# Editing an antibody Fv against a Cellulomonas STAS domain-containing protein

The target, a STAS domain-containing protein from Cellulomonas: MTSLSAGDGAGLIRADHAAPHRLVMSGEVDLAVVSTLRRELGVDDDPVRLAQALDGVDEVDMTEVTFADSSALGVIGALVLARQRAGVAPLRVVGAGMPVRSVLEISGMAAFLDLR

The starting Fv, numbered sequentially along each chain: VH: QVQLQQSDAELVKPGASVKISCKASGYTSTSYYMHWVKQKPEQGLEWIGYIYLGDGDTKYNEKFKGKATLTADKSSSTAYMQLNSLTSEDSAVYFCKMVDSAYWGQGTTLTVSS VL: DIVMTQSQKFMSTSLGNRVSVTCKASQNIDMFLAWFQQKPGQSPKTLIYSALLRLSGVPDRFTGSGSGTDFTLTINNVQSEDLAEYFCQQLLELPFTFGGGTKLEIK

All structures and binding effects here were computed rather than measured, and may be mistaken.

## Heavy-chain Y50P

The heavy-chain Y50P mutant ranked far worse than the starting design. Y50, in CDR-H2, had rested against target I106, and the mutant could not be placed on the target reliably. Proline removes the aromatic ring and constrains the backbone, and either effect may have been responsible.

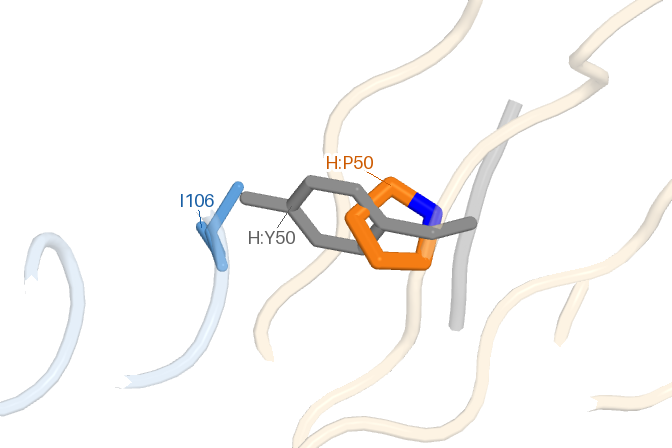
Heavy-chain Y50P beside target I106, with the old side chain gray, the new one orange and target residues blue. Only one of the repeated predictions is pictured each time, with dashes for its possible hydrogen bonds; the discussion ignores those that don't recur across predictions.

## Light-chain L53Q and L92R

Light-chain L53Q with L92R came out far behind in the prediction. L53, in CDR-L2, had lain against target V80, L81 and F112, while L92, in CDR-L3, only grazed target S70. No dependable complex emerged. A polar glutamine seems ill suited to that hydrophobic patch, but the arginine could also have been at fault.

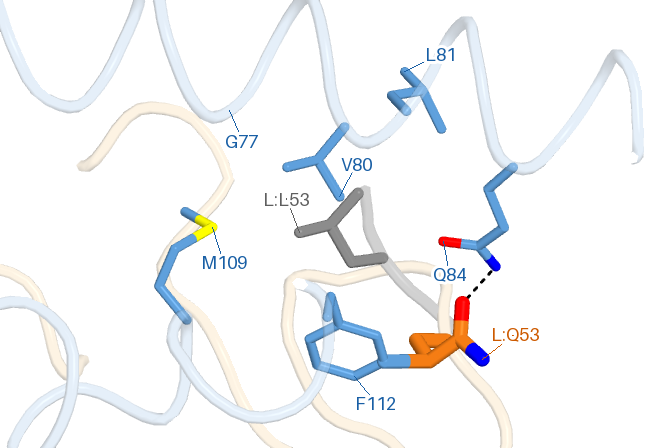
Light-chain L53Q with target V80, L81 and F112.

## Light-chain F96V

With light-chain F96V, the design was expected to be a much weaker binder. The CDR-L3 phenylalanine had met target I106, and without it the binding arrangement became uncertain. Valine is also hydrophobic, so the missing quality was probably reach or a broad, flat surface.

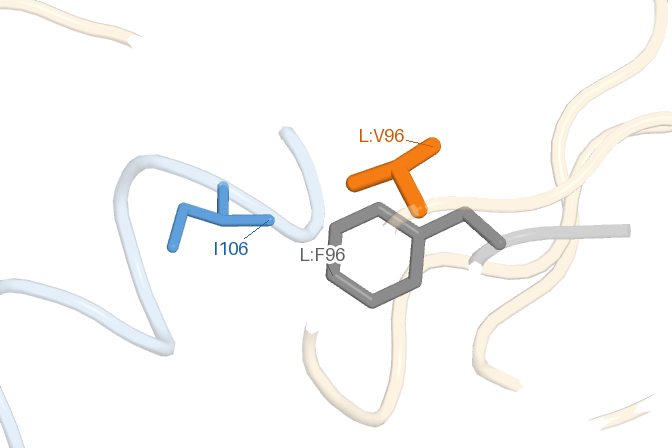
Light-chain F96V beside target I106.

## Heavy-chain D100S

Heavy-chain D100S ranked higher and became the best design so far. Both residues at this CDR-H3 position only brushed target A111, so the contacts did not explain the gain. Removing a charge close to the interface may have lowered the cost of shedding water.

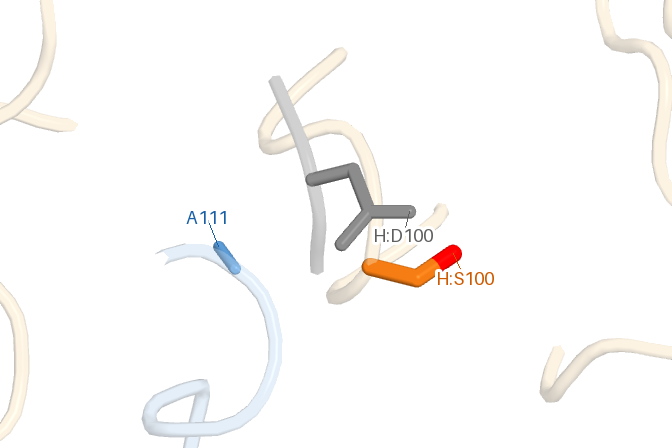
Heavy-chain D100S near target A111.

## Light-chain M31Q

The light-chain M31Q mutant ranked lower than the best design so far and was set aside. In CDR-L1, methionine had covered target G74 and G77, where the lack of side chains leaves the helix open to close approach. Glutamine instead hydrogen-bonded to the backbone of target S70, apparently a poor exchange in this setting.

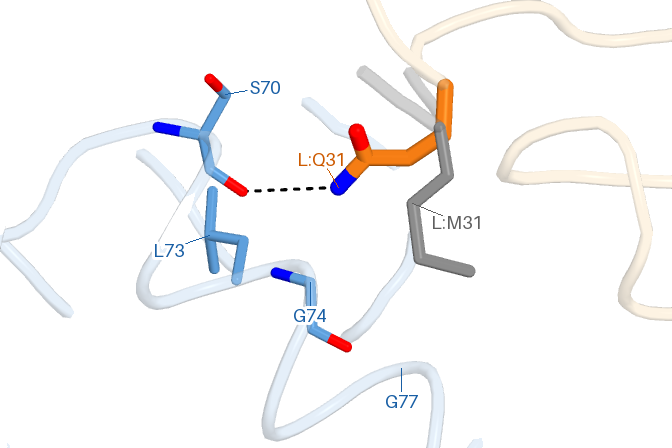
Light-chain M31Q with target S70, G74 and G77.

## Heavy-chain Y33M and light-chain Y49Q

Together, heavy-chain Y33M and light-chain Y49Q came out behind in the prediction. Y33, in CDR-H1, had hydrogen-bonded to target S102 and lain along S102, E105 and I106; methionine kept only the I106 contact. At framework position 49, glutamine still met target G108 and F112 and added a hydrogen bond to the G108 backbone. Losing either aromatic ring could have outweighed that bond.

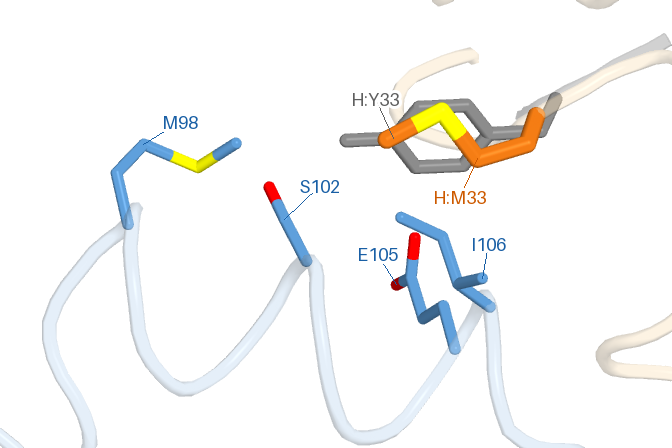
Heavy-chain Y33M with target S102, E105 and I106.

## Light-chain F32P and R54H

Light-chain F32P with R54H ranked far lower. F32, in CDR-L1, had contacted target S70, L73 and S107, and the backbone of R54, in CDR-L2, had hydrogen-bonded to target Q84. The mutant's position on the target was unresolved. Proline may have distorted its loop, though its effect could not be separated from that of histidine.

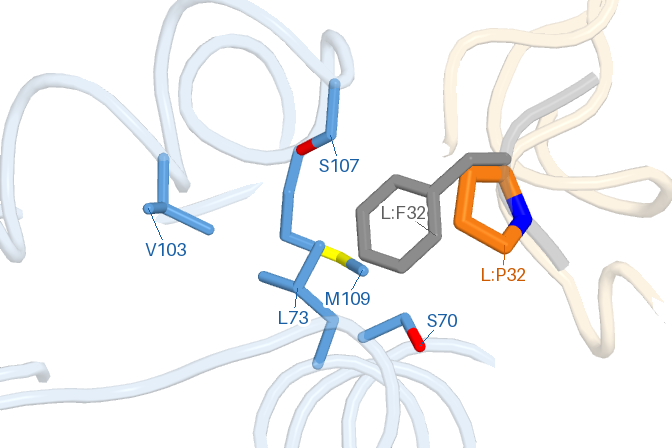
Light-chain F32P with target S70, L73 and S107.

## Heavy-chain S31D and light-chain F32I

Heavy-chain S31D with light-chain F32I was expected to be a stronger binder, and both edits were carried forward. Heavy-chain position 31, in CDR-H1, had no consistent target contact before or after. Isoleucine retained target L73 and S107 but lost S70. A compact hydrophobic side chain evidently could serve here, yet the contacts showed neither the source of the gain nor which edit supplied it.

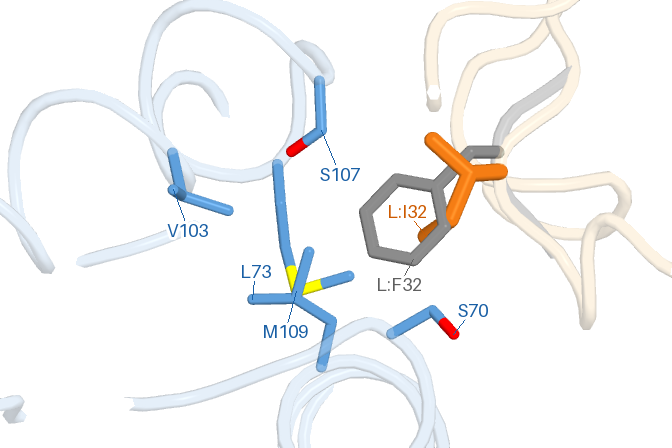
Light-chain F32I with target S70, L73 and S107.

## Light-chain D30S

The light-chain D30S mutant ranked worse. This CDR-L1 aspartate had touched and hydrogen-bonded to target S70. Serine stayed in contact, with its hydrogen bond going to the S70 backbone. The carboxylate may have been the better partner for this polar spot.

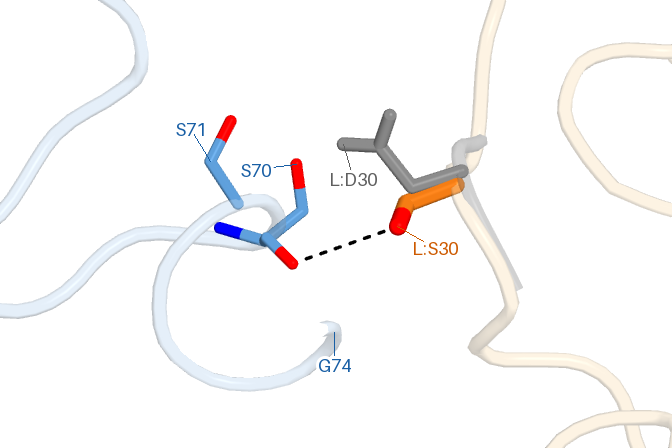
Light-chain D30S with target S70, S71 and G74.

## Heavy-chain Y33F and light-chain R54L

Heavy-chain Y33F with light-chain R54L came out about level in the prediction, and neither edit was kept. Phenylalanine lost the hydrogen bond to target S102 but preserved the packing along S102, E105 and I106 and added M98. Leucine kept the bond to target Q84, which required only its backbone. Unless the edits offset each other, the ring at heavy-chain 33 mattered more than its hydroxyl.

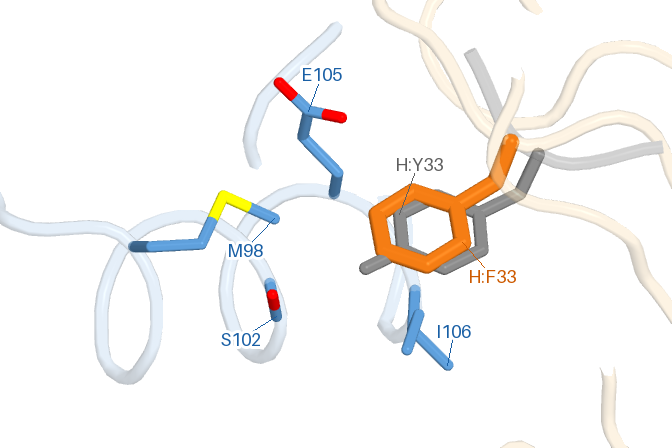
Heavy-chain Y33F with target M98, S102, E105 and I106.

## Light-chain L52F

Light-chain L52F came out ahead in the prediction and became the best design so far. This CDR-L2 leucine had been resting on target P47, whereas phenylalanine spanned P47, G77 and L81. Nearby, light-chain M31 gained contact with target L73, and I32 with target S70. The larger ring probably filled the nonpolar surface more completely and helped CDR-L1 settle.

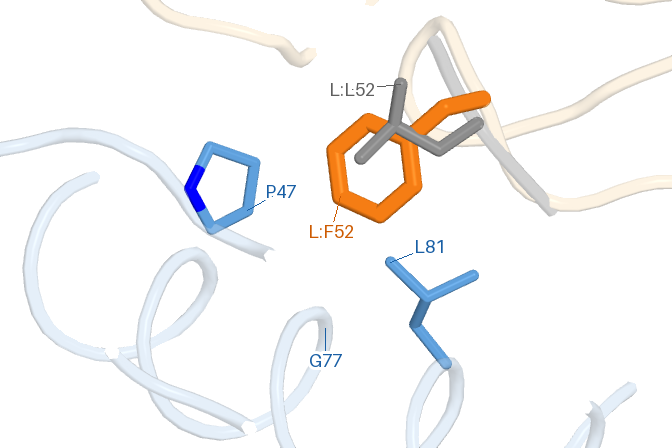
Light-chain L52F with target P47, G77 and L81.

## Heavy-chain S101K and light-chain M31Q

Heavy-chain S101K with light-chain M31Q ranked better, and both edits joined the best design so far. Neither serine nor lysine at this CDR-H3 position held a lasting target contact. Glutamine traded methionine's contact with target L73 for a hydrogen bond to the S70 backbone.

M31Q alone had ranked lower earlier, when methionine covered target G74 and G77. The lysine may have helped indirectly, or the intervening edits may have made methionine easier to replace; this mutant could not distinguish the two.

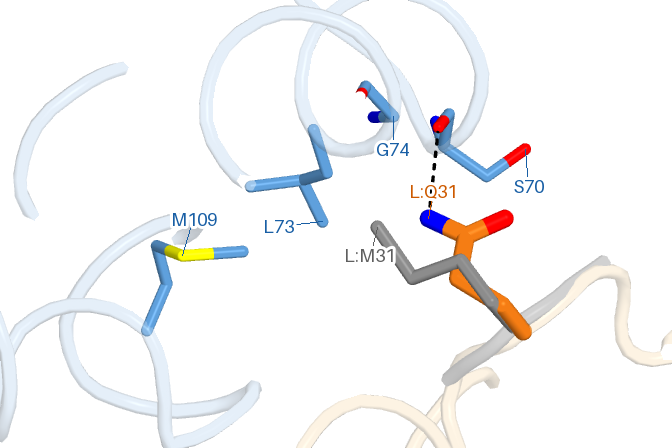
Light-chain M31Q with target S70, L73 and G74.

## Light-chain Y49K and R54K

With light-chain Y49K and R54K, the design was expected to be a far weaker binder. Y49 had covered target G108, A111 and F112, and the R54 backbone had bonded to target Q84. The mutant yielded no trustworthy arrangement. Putting a charge on that nonpolar surface seems the likelier cause, although the edits were not tested separately.

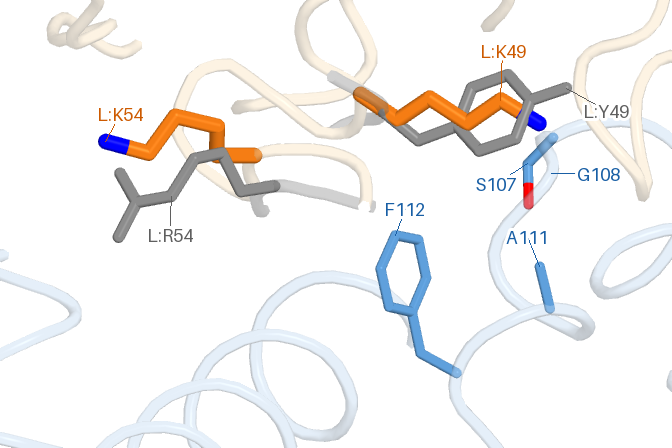
Light-chain Y49K and R54K, with target G108, A111 and F112.

## Light-chain F52K

Light-chain F52K ranked lower. Where phenylalanine had spanned target P47, G77 and L81, lysine only skimmed P47 and L81. The hydrogen bond from heavy-chain Y33 to target S102 also disappeared. Taken with L52F, this suggested a preference for hydrophobic bulk that a flexible, charged side chain could not satisfy.

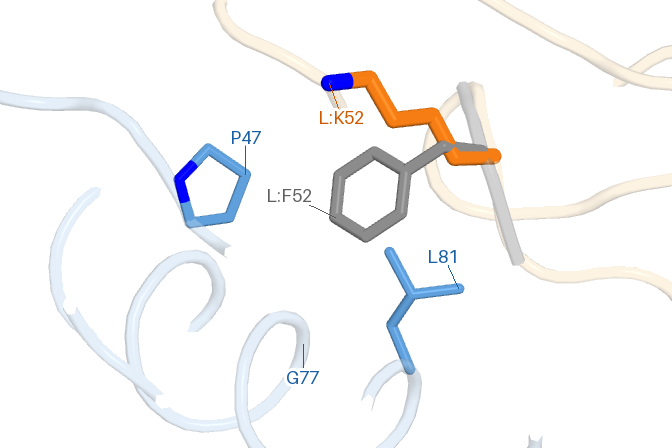
Light-chain F52K with target P47, G77 and L81.

## Heavy-chain V99I

Heavy-chain V99I left the ranking essentially unchanged and was not adopted. Both residues at this CDR-H3 position made only glancing contact with target E105, I106, G108 and A111. The extra carbon apparently found nothing useful to fill.

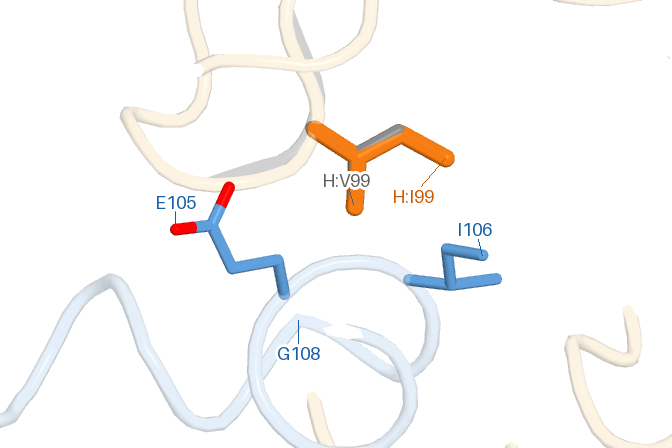
Heavy-chain V99I near target E105, I106 and G108.

## Light-chain L53I and R54Y

The light-chain L53I and R54Y mutant fell far behind in the prediction. Isoleucine kept target V80, L81 and F112 but exchanged M109 for G77, while light-chain F52 lost its own G77 contact. Tyrosine preserved the backbone bond to target Q84. Isoleucine branches closer to the backbone and may have displaced its neighbor, but these modest shifts did not fully explain so large a drop, and tyrosine may have contributed.

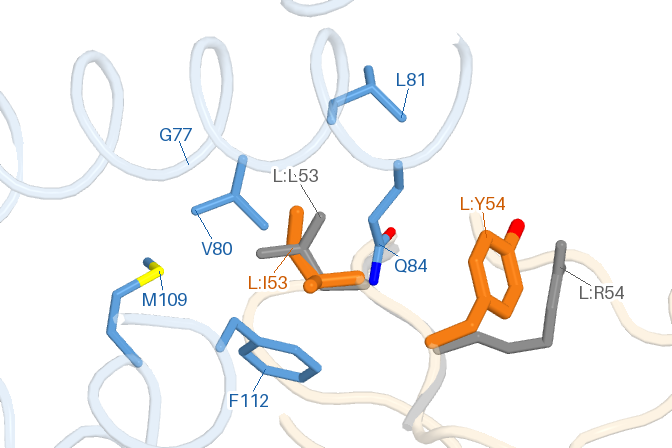
Light-chain L53I and R54Y with target G77, V80, L81, Q84, M109 and F112.

## Light-chain Y49D

Light-chain Y49D ranked far worse. Aspartate still reached target G108 and F112 but lost A111. A short, charged side chain probably paid heavily for burial against this nonpolar surface. As a lone edit, it supported the suspicion that replacing Y49 had also hurt the glutamine and lysine mutants.

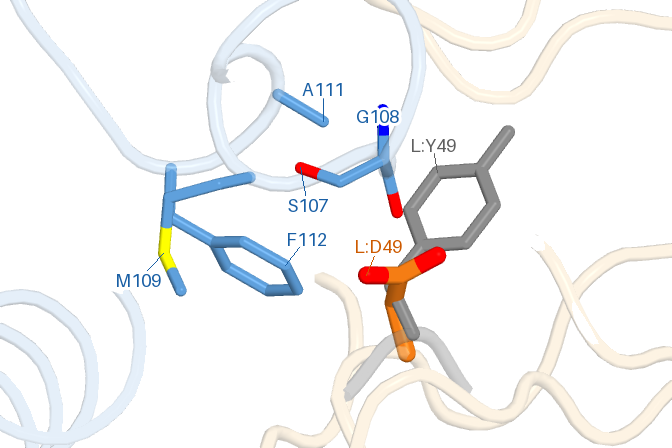
Light-chain Y49D with target G108, A111 and F112.

## Light-chain F96Y

Light-chain F96Y ranked about the same, so phenylalanine stayed. Tyrosine met target I106 just as phenylalanine had, and its hydroxyl found no target partner. Set beside F96V, this pointed to the ring as the useful feature.

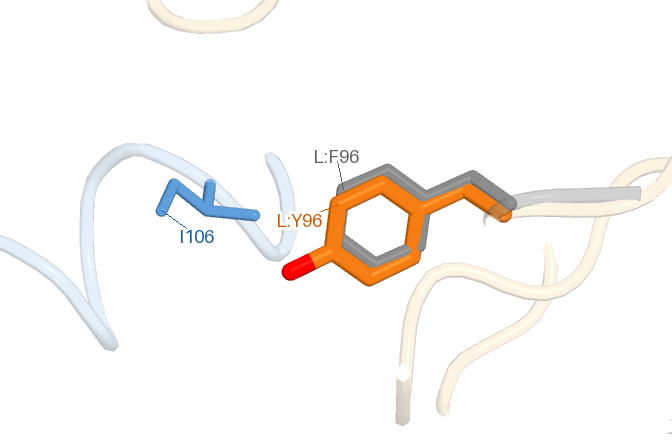
Light-chain F96Y beside target I106.

## The final design

The best design overall carried heavy-chain S31D, D100S and S101K with light-chain M31Q, F32I and L52F, and was expected to be a much stronger binder than the starting Fv.

Its sequence: VH: QVQLQQSDAELVKPGASVKISCKASGYTSTDYYMHWVKQKPEQGLEWIGYIYLGDGDTKYNEKFKGKATLTADKSSSTAYMQLNSLTSEDSAVYFCKMVSKAYWGQGTTLTVSS VL: DIVMTQSQKFMSTSLGNRVSVTCKASQNIDQILAWFQQKPGQSPKTLIYSAFLRLSGVPDRFTGSGSGTDFTLTINNVQSEDLAEYFCQQLLELPFTFGGGTKLEIK

Its interface was predicted with confidence. Heavy-chain S100 now hydrogen-bonded to target E105 and formed a backbone-to-backbone bond with target A111, neither of which was evident when the serine was introduced.

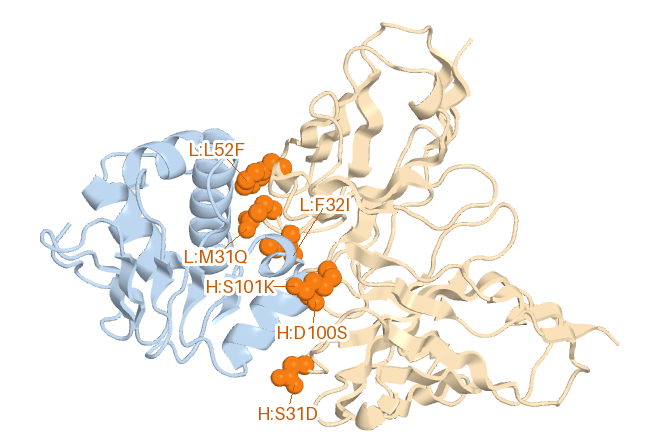
The final complex, with the target pale blue, the binder pale orange and side chains that differ from the start as orange spheres.

## What the target wants from a binder

The predictions favored aromatic rings around target I106: tyrosine at heavy-chain 50, and tyrosine or phenylalanine at heavy-chain 33 and light-chain 96. They also favored hydrophobic cover on the adjoining surface, with light-chain Y49 over target G108, A111 and F112, and light-chain F52 over target P47, G77 and L81. Light-chain L53 lay against target V80, L81, M109 and F112, and both paired mutants that replaced it ranked far lower. Light-chain I32 sufficed against target L73 and S107.

At the polar spots, aspartate was preferred to serine at light-chain 30, facing target S70, and serine to aspartate at heavy-chain 100. Glutamine at light-chain 31 depended on the accompanying edits, and light-chain 54 bonded to target Q84 through its backbone.

The predictions disfavored charge at light-chain 49 and 52, shrinking light-chain 96 to valine, and proline at heavy-chain 50 or, less certainly, light-chain 32. Keeping nonpolar surfaces covered by well-fitting side chains appeared more dependable than adding a hydrogen bond.